# Minibinder variants against a Sigma 54 modulation/S30EA-like ribosomal protein

The target is the Sigma 54 modulation/S30EA-like ribosomal protein from Acidimicrobiales.

Target sequence: MTDHPPIVAEALTVHGTLYPDEYAALIEHWSKLDHRLRSFDRHSIGLDLHVHDRDTSSQRVILEATIPGFAPFVAKDDSRDLGASLNHVRDEMIRQLGDAKNKTEPRNNRRLRRTARRSSPDA

Starting binder sequence: ESPAGRYARGVLEELGRIKPEVVPIMAPFMLAKIGRLVDLAERADDEERAKLERWIARVRRALEELVRADREWERRERRRGN

A model of the two together, with the target as the first chain:
């Protein structure tokens, strides 16, 4: 146990079946996602994990993140291996959050303003 | 219902699914969520804060009941020599 909770531990709501030892392991393994979330206002982050049809061939994991000012972030995986699915949606979410943050980070975009007009994607 | 209210209801529902024997694993996570609810209430306007404070009271009570049930479970385990 740490002295302060990770953002994932605070924000995550689990829908469906995830046992306590799996929950604890998830919080530990998702420390990389927690690190990425530190760039946002922790109190505004919604994080929802859905585990559908657990232990069947139709098992599906969906991770959703909602942060004001951004389109919803969604990562999905259909693997029968729950651990693999959880790792996949974690990694995909990290990628999506990083990409969205880089596009909207004003300080970095401001420093490139002189050249950003040249790189605009308009016609 | 506000996003914070929906979150609070979800926390209460999660608490309702926790069995006493796993409280040592789950309680720190539930305490973190209570802390977040308190922070959300402090950021809210007066009307939303009042609603969130009622949710916080319900969530705290549910966690206290779980902790009490865990203590009883631990007493039984201690009598078994563990």
């Amino acid at each position: 146990m740490t002295d302060h909770p990770p953002i994932v531990a605070e924000a995550l709501t689990v829908h469906g079946t995830l046992y306590p030892d799996e929950y604890a392991a998830l919080i530990e393994h998702w420390s990389k996602l927690d690190h990425r979330l530190r760039s946002f206002d922790r109190h505004s982050i919604g994080l929802d994990l859905h585990v559908h049809d657990r232990d069947t061939s139709s098992q599906r994991v969906i991770l959703e993140a909602t942060i004001p000012g951004f389109a919803p972030f969604v990562a999905k995986d259909d693997s029968r291996d729950l651990g693999a699915s959880l790792n996949h949606v974690r990694d995909e979410m990290i990628r999506q959050l990083g990409d969205a943050k880089n596009k909207t980070e004003p300080r970095n975009n401001r420093r490139l303003r002189r050249t950003a007009r040249r790189s605009s994607p308009d016609a | 219902e506000s996003p914070a209210g929906r979150y609070a209801r979800g926390v209460l529902e999660e608490l309702g699914r926790i069995k006493p024997e796993v409280v040592p694993i789950m309680a720190p996570f539930m305490l973190a969520k209570i802390g977040r609810l308190v922070d959300l209430a402090e950021r809210a306007d007066d009307e939303e804060r009042a609603k969130l404070e009622r949710w916080i009271a319900r969530v705290r009570r549910a966690l206290e009941e779980l902790v009490r049930a865990d203590r009883e479970w631990e007493r039984r385990e201690r009598r078994r020599g563990n």

All structures and outcomes described here come from computation rather than laboratory measurement.

## The target's Glu10–Leu12 segment and the binder's helices

The first candidate carries Lys33→Leu in the binder's second helix, where the lysine lies against target Glu10 and hydrogen-bonds to the backbone of target Leu12. Predicted binding is far weaker than for the starting sequence, which remains the working design. No reliable binding arrangement emerges, probably because leucine cannot donate that hydrogen bond.

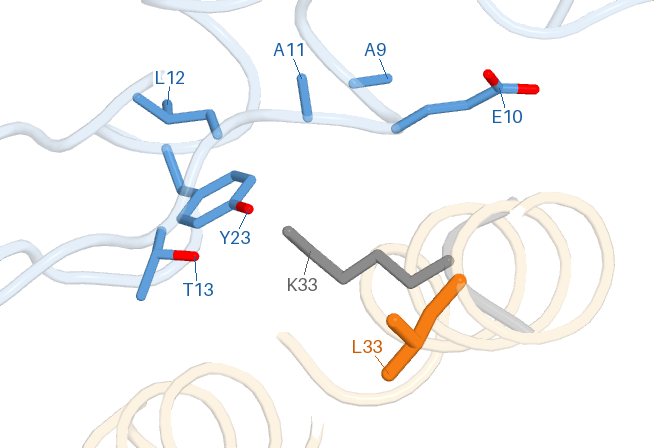
Lys33→Leu overlaid on the earlier pose near target Glu10, Leu12 and Tyr23, with the old side chain gray, the new one orange and target residues blue. Each close-up shows one of several predicted models, with close polar atoms joined by dashes; the text counts only contacts that most of the models share.

Gly5→Gln alters a position in the binder's first helix that has no consistent target contact. The candidate ranks about level with the working design and is not kept. Glutamine also makes no lasting contact, which may explain the indifference.

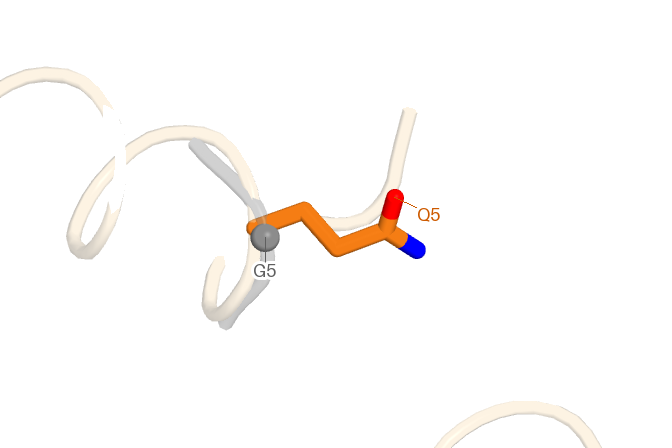
Gly5→Gln, with no target residue near enough to be drawn.

Lys33→Asp reverses the charge of the binder residue that touches target Glu10 and Leu12. It scores far below the working design and cannot be placed on the target with confidence. Aspartate likely loses the backbone hydrogen bond and may also repel Glu10.

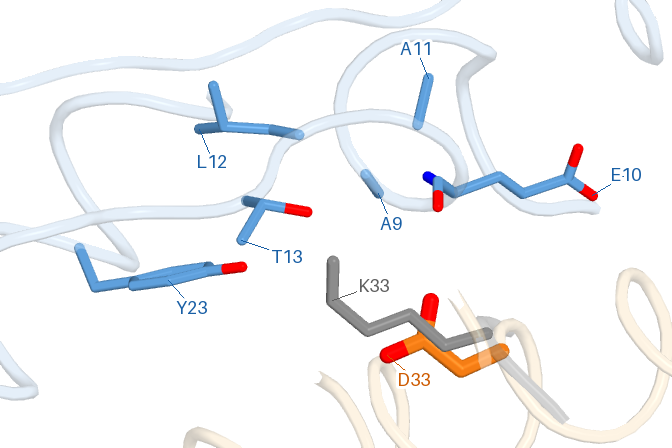
Lys33→Asp overlaid on the earlier pose near target Glu10, Leu12 and Tyr23.

Tyr7→Ser replaces a first-helix binder residue that hydrogen-bonds to the backbone of target Glu10. Predicted affinity is much lower, and the binder's placement becomes uncertain. Serine retains a hydroxyl but presumably lacks the reach and bulk of the ring.

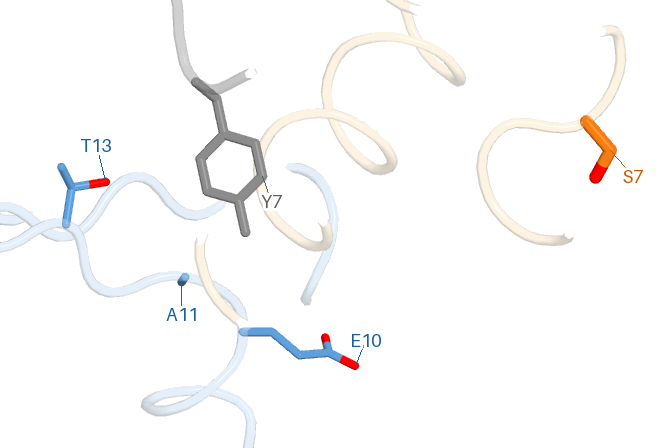
Tyr7→Ser overlaid on the earlier pose near target Glu10, Ala11 and Thr13.

## The target helix from Pro20 to Ile27

Phe29→Pro changes a ring in the binder's second helix that rests on target Tyr23, Ala24 and Ile27. This candidate ranks worse, with no dependable pose. Proline offers less nonpolar surface and, lacking a backbone NH, may also distort the helix.

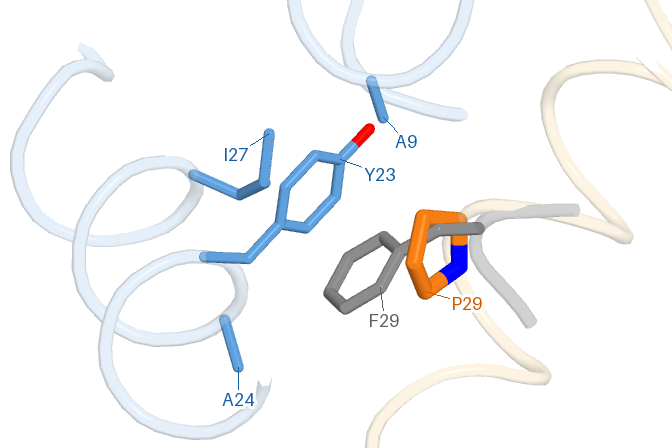
Phe29→Pro beside target Tyr23, Ala24 and Ile27.

Val22→Glu puts a charge early in the same binder helix, where valine touches target Pro20. Predicted binding is far stronger, and the candidate becomes the working design. Glutamate keeps the Pro20 contact. Elsewhere, binder Glu14 now meets target Thr13, and binder Glu14 and Arg17 hydrogen-bond to the backbone of target Val14, while binder Asp39 loses its hydrogen bond to target His43. The benefit may therefore be indirect, arising from closer engagement of the first helix with the target strand.

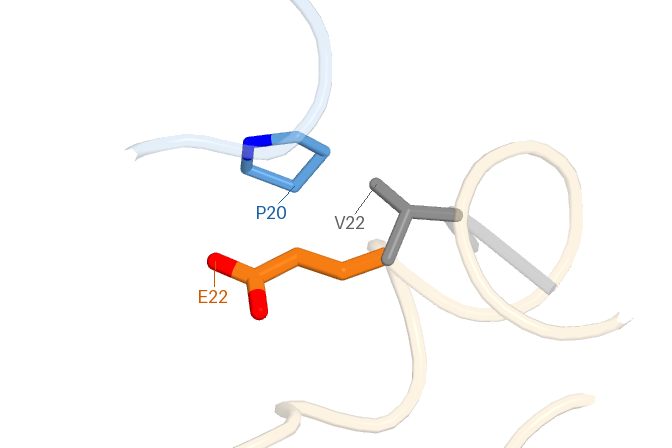
Val22→Glu beside target Pro20.

Met26→Ile introduces a branched side chain where the binder's methionine spans target Pro20 and Tyr23. The result scores far below the working design. Isoleucine touches only Pro20, and binder Glu14 loses its packing against target Thr13. Methionine's length and flexibility appear necessary to reach Tyr23.

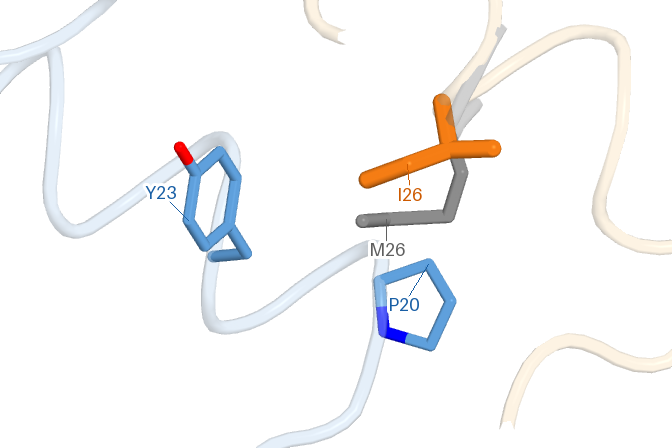
Met26→Ile beside target Pro20 and Tyr23.

## The binder's first helix along target Glu10 to Val14

Glu14→Ile replaces the binder residue that lies against target Thr13 and hydrogen-bonds to the Val14 backbone. Predicted affinity is far lower. Isoleucine makes no stable contact, and binder Arg17 also loses its bond to Val14. Hydrogen bonds gained from binder Lys33 to the target Ala9 backbone and from binder Asp39 to target His43 apparently do not offset the release of the strand.

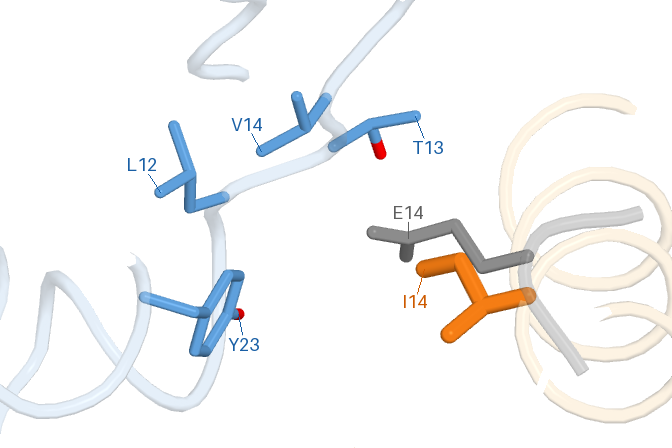
Glu14→Ile near target Leu12, Thr13, Val14 and Tyr23.

Glu14→Thr places a short polar residue at the same site, opposite target Thr13 and Val14. It ranks worse than the working design. Threonine does not hold the target either, and binder Lys33 again gains a bond to the target Ala9 backbone. Binder Arg17 keeps its bond, however, which may be why the penalty is smaller than with isoleucine.

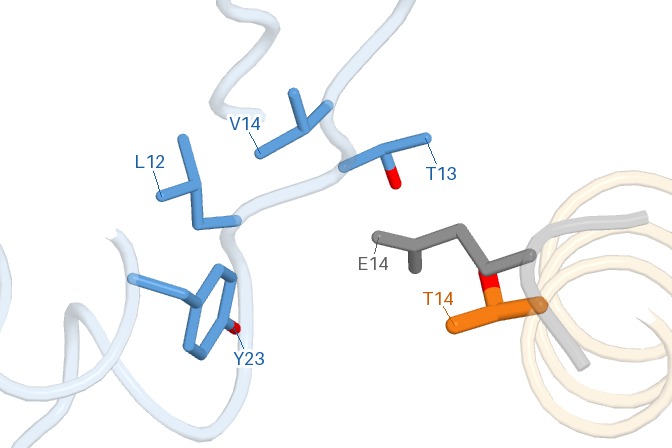
Glu14→Thr near target Leu12, Thr13, Val14 and Tyr23.

Tyr7→Phe removes the hydroxyl from a binder residue that bonds to the target Glu10 backbone and by now also touches Ala11. Predicted affinity is higher, and the mutation joins Glu22 in the working design. The ring stays against Ala11, while binder Ala32 and Lys33 gain contact with Glu10. Taken with the serine result, this suggests that the ring matters more than the hydrogen bond.

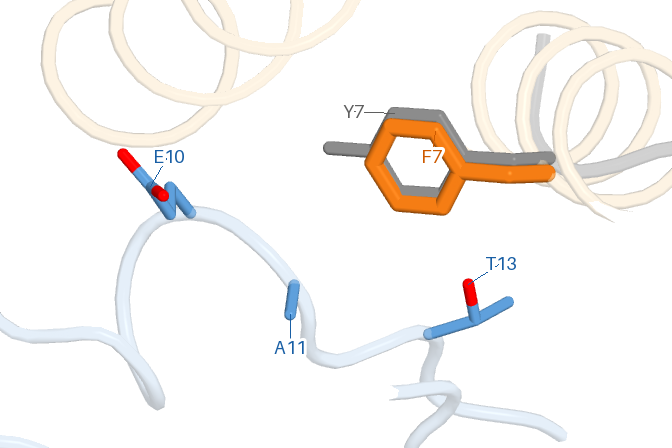
Tyr7→Phe beside target Glu10, Ala11 and Thr13.

## The middle of the binder's second helix

Arg36→Phe replaces a binder arginine that contacts target Glu10, Ala11 and His43, forms a salt bridge with Glu10, and hydrogen-bonds to the target backbone at Arg42, His43 and Ile45. Predicted binding is much weaker, and no trustworthy pose is found. A phenyl ring can supply neither the charge nor the hydrogen bonds, which probably accounts for the loss.

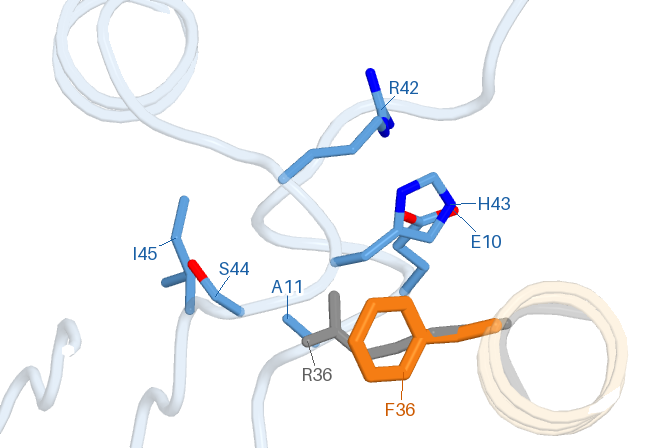
Arg36→Phe overlaid on the earlier pose near target Glu10, Arg42, His43 and Ile45.

Phe29→Val shortens the binder side chain that covers target Tyr23, Ala24 and Ile27. The candidate scores below the working design. Valine reaches only Tyr23, so, as with proline, a smaller residue seems unable to fill this nonpolar patch.

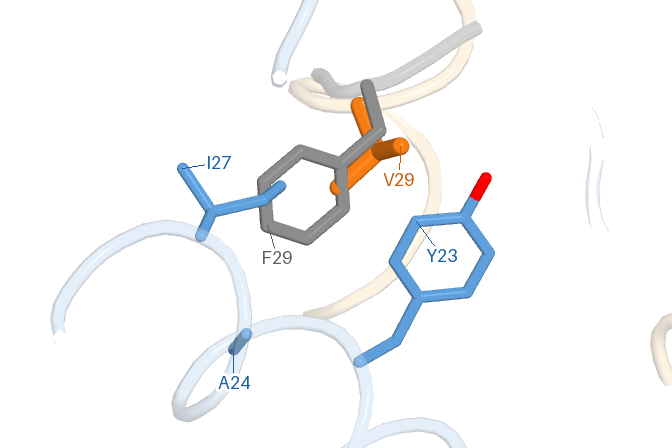
Phe29→Val beside target Tyr23, Ala24 and Ile27.

Lys33→Asn substitutes a neutral amide for the binder lysine, which here touches target Glu10 and hydrogen-bonds to target Tyr23 and the Leu12 backbone. It ranks far worse, leaving the binding arrangement unresolved. Asparagine can donate hydrogen bonds, so lysine's length or positive charge is probably needed too.

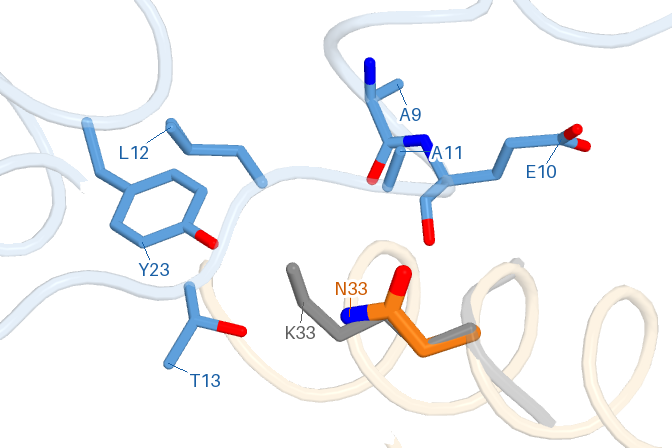
Lys33→Asn overlaid on the earlier pose near target Glu10, Leu12 and Tyr23.

Ala32→Ile enlarges a binder residue that touches target Glu10. This candidate scores above the working design and replaces it, carrying Phe7 and Glu22 forward. Isoleucine reaches target Pro5 and Ala9 as well as Glu10. Binder Lys33 loses its Glu10 contact, and binder Arg36 gives up its salt bridge and its bond to the target His43 backbone, but the added nonpolar packing seems to outweigh these losses.

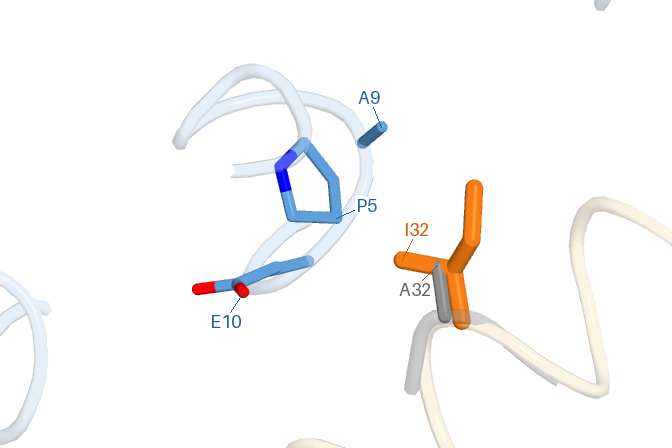
Ala32→Ile beside target Pro5, Ala9 and Glu10.

Lys33→Tyr puts an aromatic residue where the binder still hydrogen-bonds to target Tyr23 and the Leu12 backbone. Predicted affinity is far lower, and the complex cannot be modelled reliably. Tyrosine is long and can donate a hydrogen bond, but its rigid, uncharged side chain likely cannot stand in for a flexible amine.

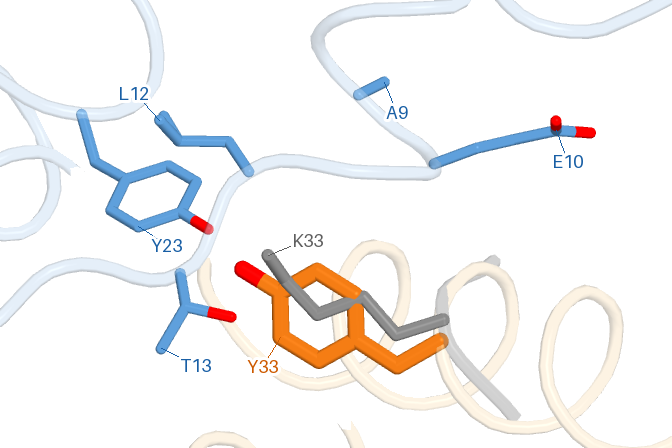
Lys33→Tyr overlaid on the earlier pose near target Glu10, Leu12 and Tyr23.

## The binder's helices and their connecting loop

Glu14→Thr is now made in the design containing Phe7 and Ile32, where binder Glu14 rests against target Thr13 and Val14. Predicted binding is essentially unchanged, and Glu14 is retained. Threonine again has no persistent contact. Glutamate no longer makes its backbone hydrogen bond in this background, so there may be less to lose than before.

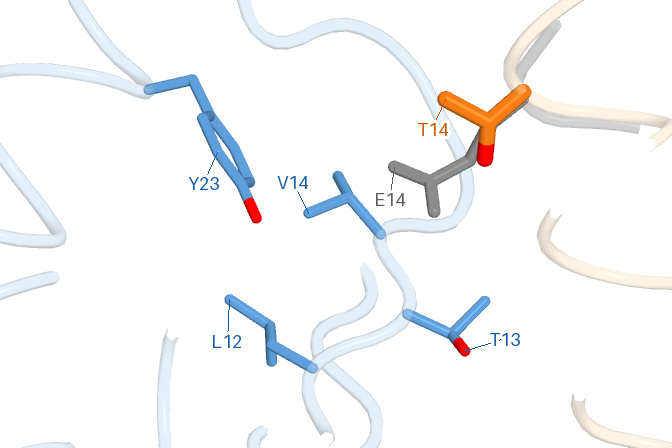
Glu14→Thr near target Leu12, Thr13, Val14 and Tyr23.

Arg36→Phe also recurs, with the binder arginine now touching target Glu10 and Ala11 and bonding to the target backbone at Arg42 and Ile45. The candidate ranks far worse. The binder adopts a different pose, with phenylalanine against target Pro6, Ala9 and Ile27. Because the salt bridge is already absent from the working design, arginine's backbone hydrogen bonds likely help fix the orientation.

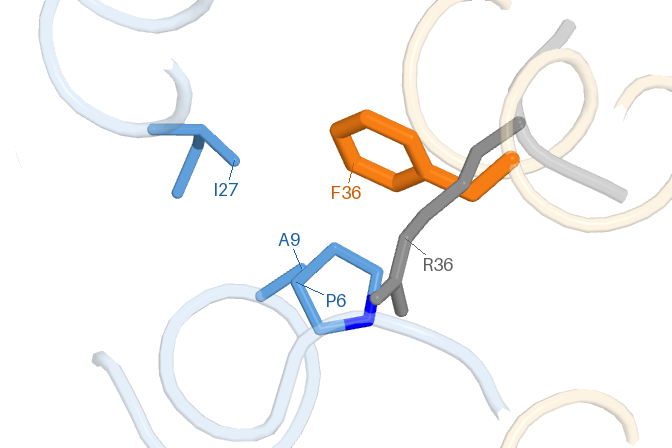
Arg36→Phe near target Pro6, Ala9 and Ile27, with the old binder overlaid on the new pose.

Ile18→Ala trims a binder loop residue with no regular target contact. Predicted binding is weaker. Alanine makes no steady contact either, yet binder Glu14 loses touch with target Val14, and binder Met26 with target Pro20 and Tyr23. Ile18 may support these interface residues from within the binder.

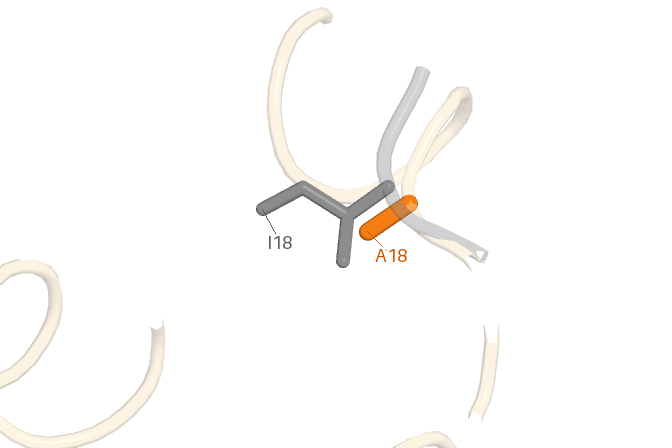
Ile18→Ala, with no target residue near enough to be drawn.

## The interface as a whole

The best design combines Tyr7→Phe, Val22→Glu and Ala32→Ile. It ranks far better than the starting binder, and its interface is predicted with confidence.

Final binder sequence: ESPAGRFARGVLEELGRIKPEEVPIMAPFMLIKIGRLVDLAERADDEERAKLERWIARVRRALEELVRADREWERRERRRGN

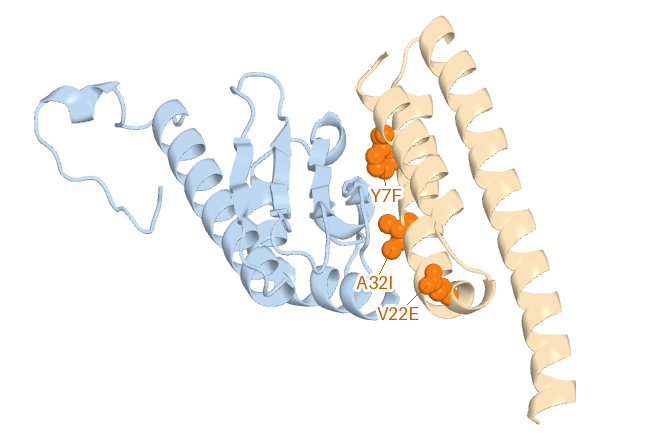
The final complex, with the target pale blue, the binder pale orange and side chains that differ from the start as orange spheres.

The predictions favor a binder whose second helix combines long, positively charged hydrogen-bond donors with substantial nonpolar side chains. Binder Lys33 reaches target Tyr23 and the Leu12 backbone, and binder Arg36 reaches the target backbone at Arg42 and Ile45. Every replacement tested at either position ranks far worse. The target helix from Pro20 to Ile27 is best covered by flexible Met26 and aromatic Phe29, while the patch at target Pro5 and Ala9 favors isoleucine over alanine at binder position 32.

Elsewhere on the binder, the predictions favor a ring without a hydroxyl at position 7, glutamate at 22, and Glu14 and Arg17 along the target strand, although threonine at 14 is tolerated in the final background. They argue against isoleucine at 14 or 26, smaller residues at 7 or 29, and trimming Ile18, even though it has no steady contact with the target.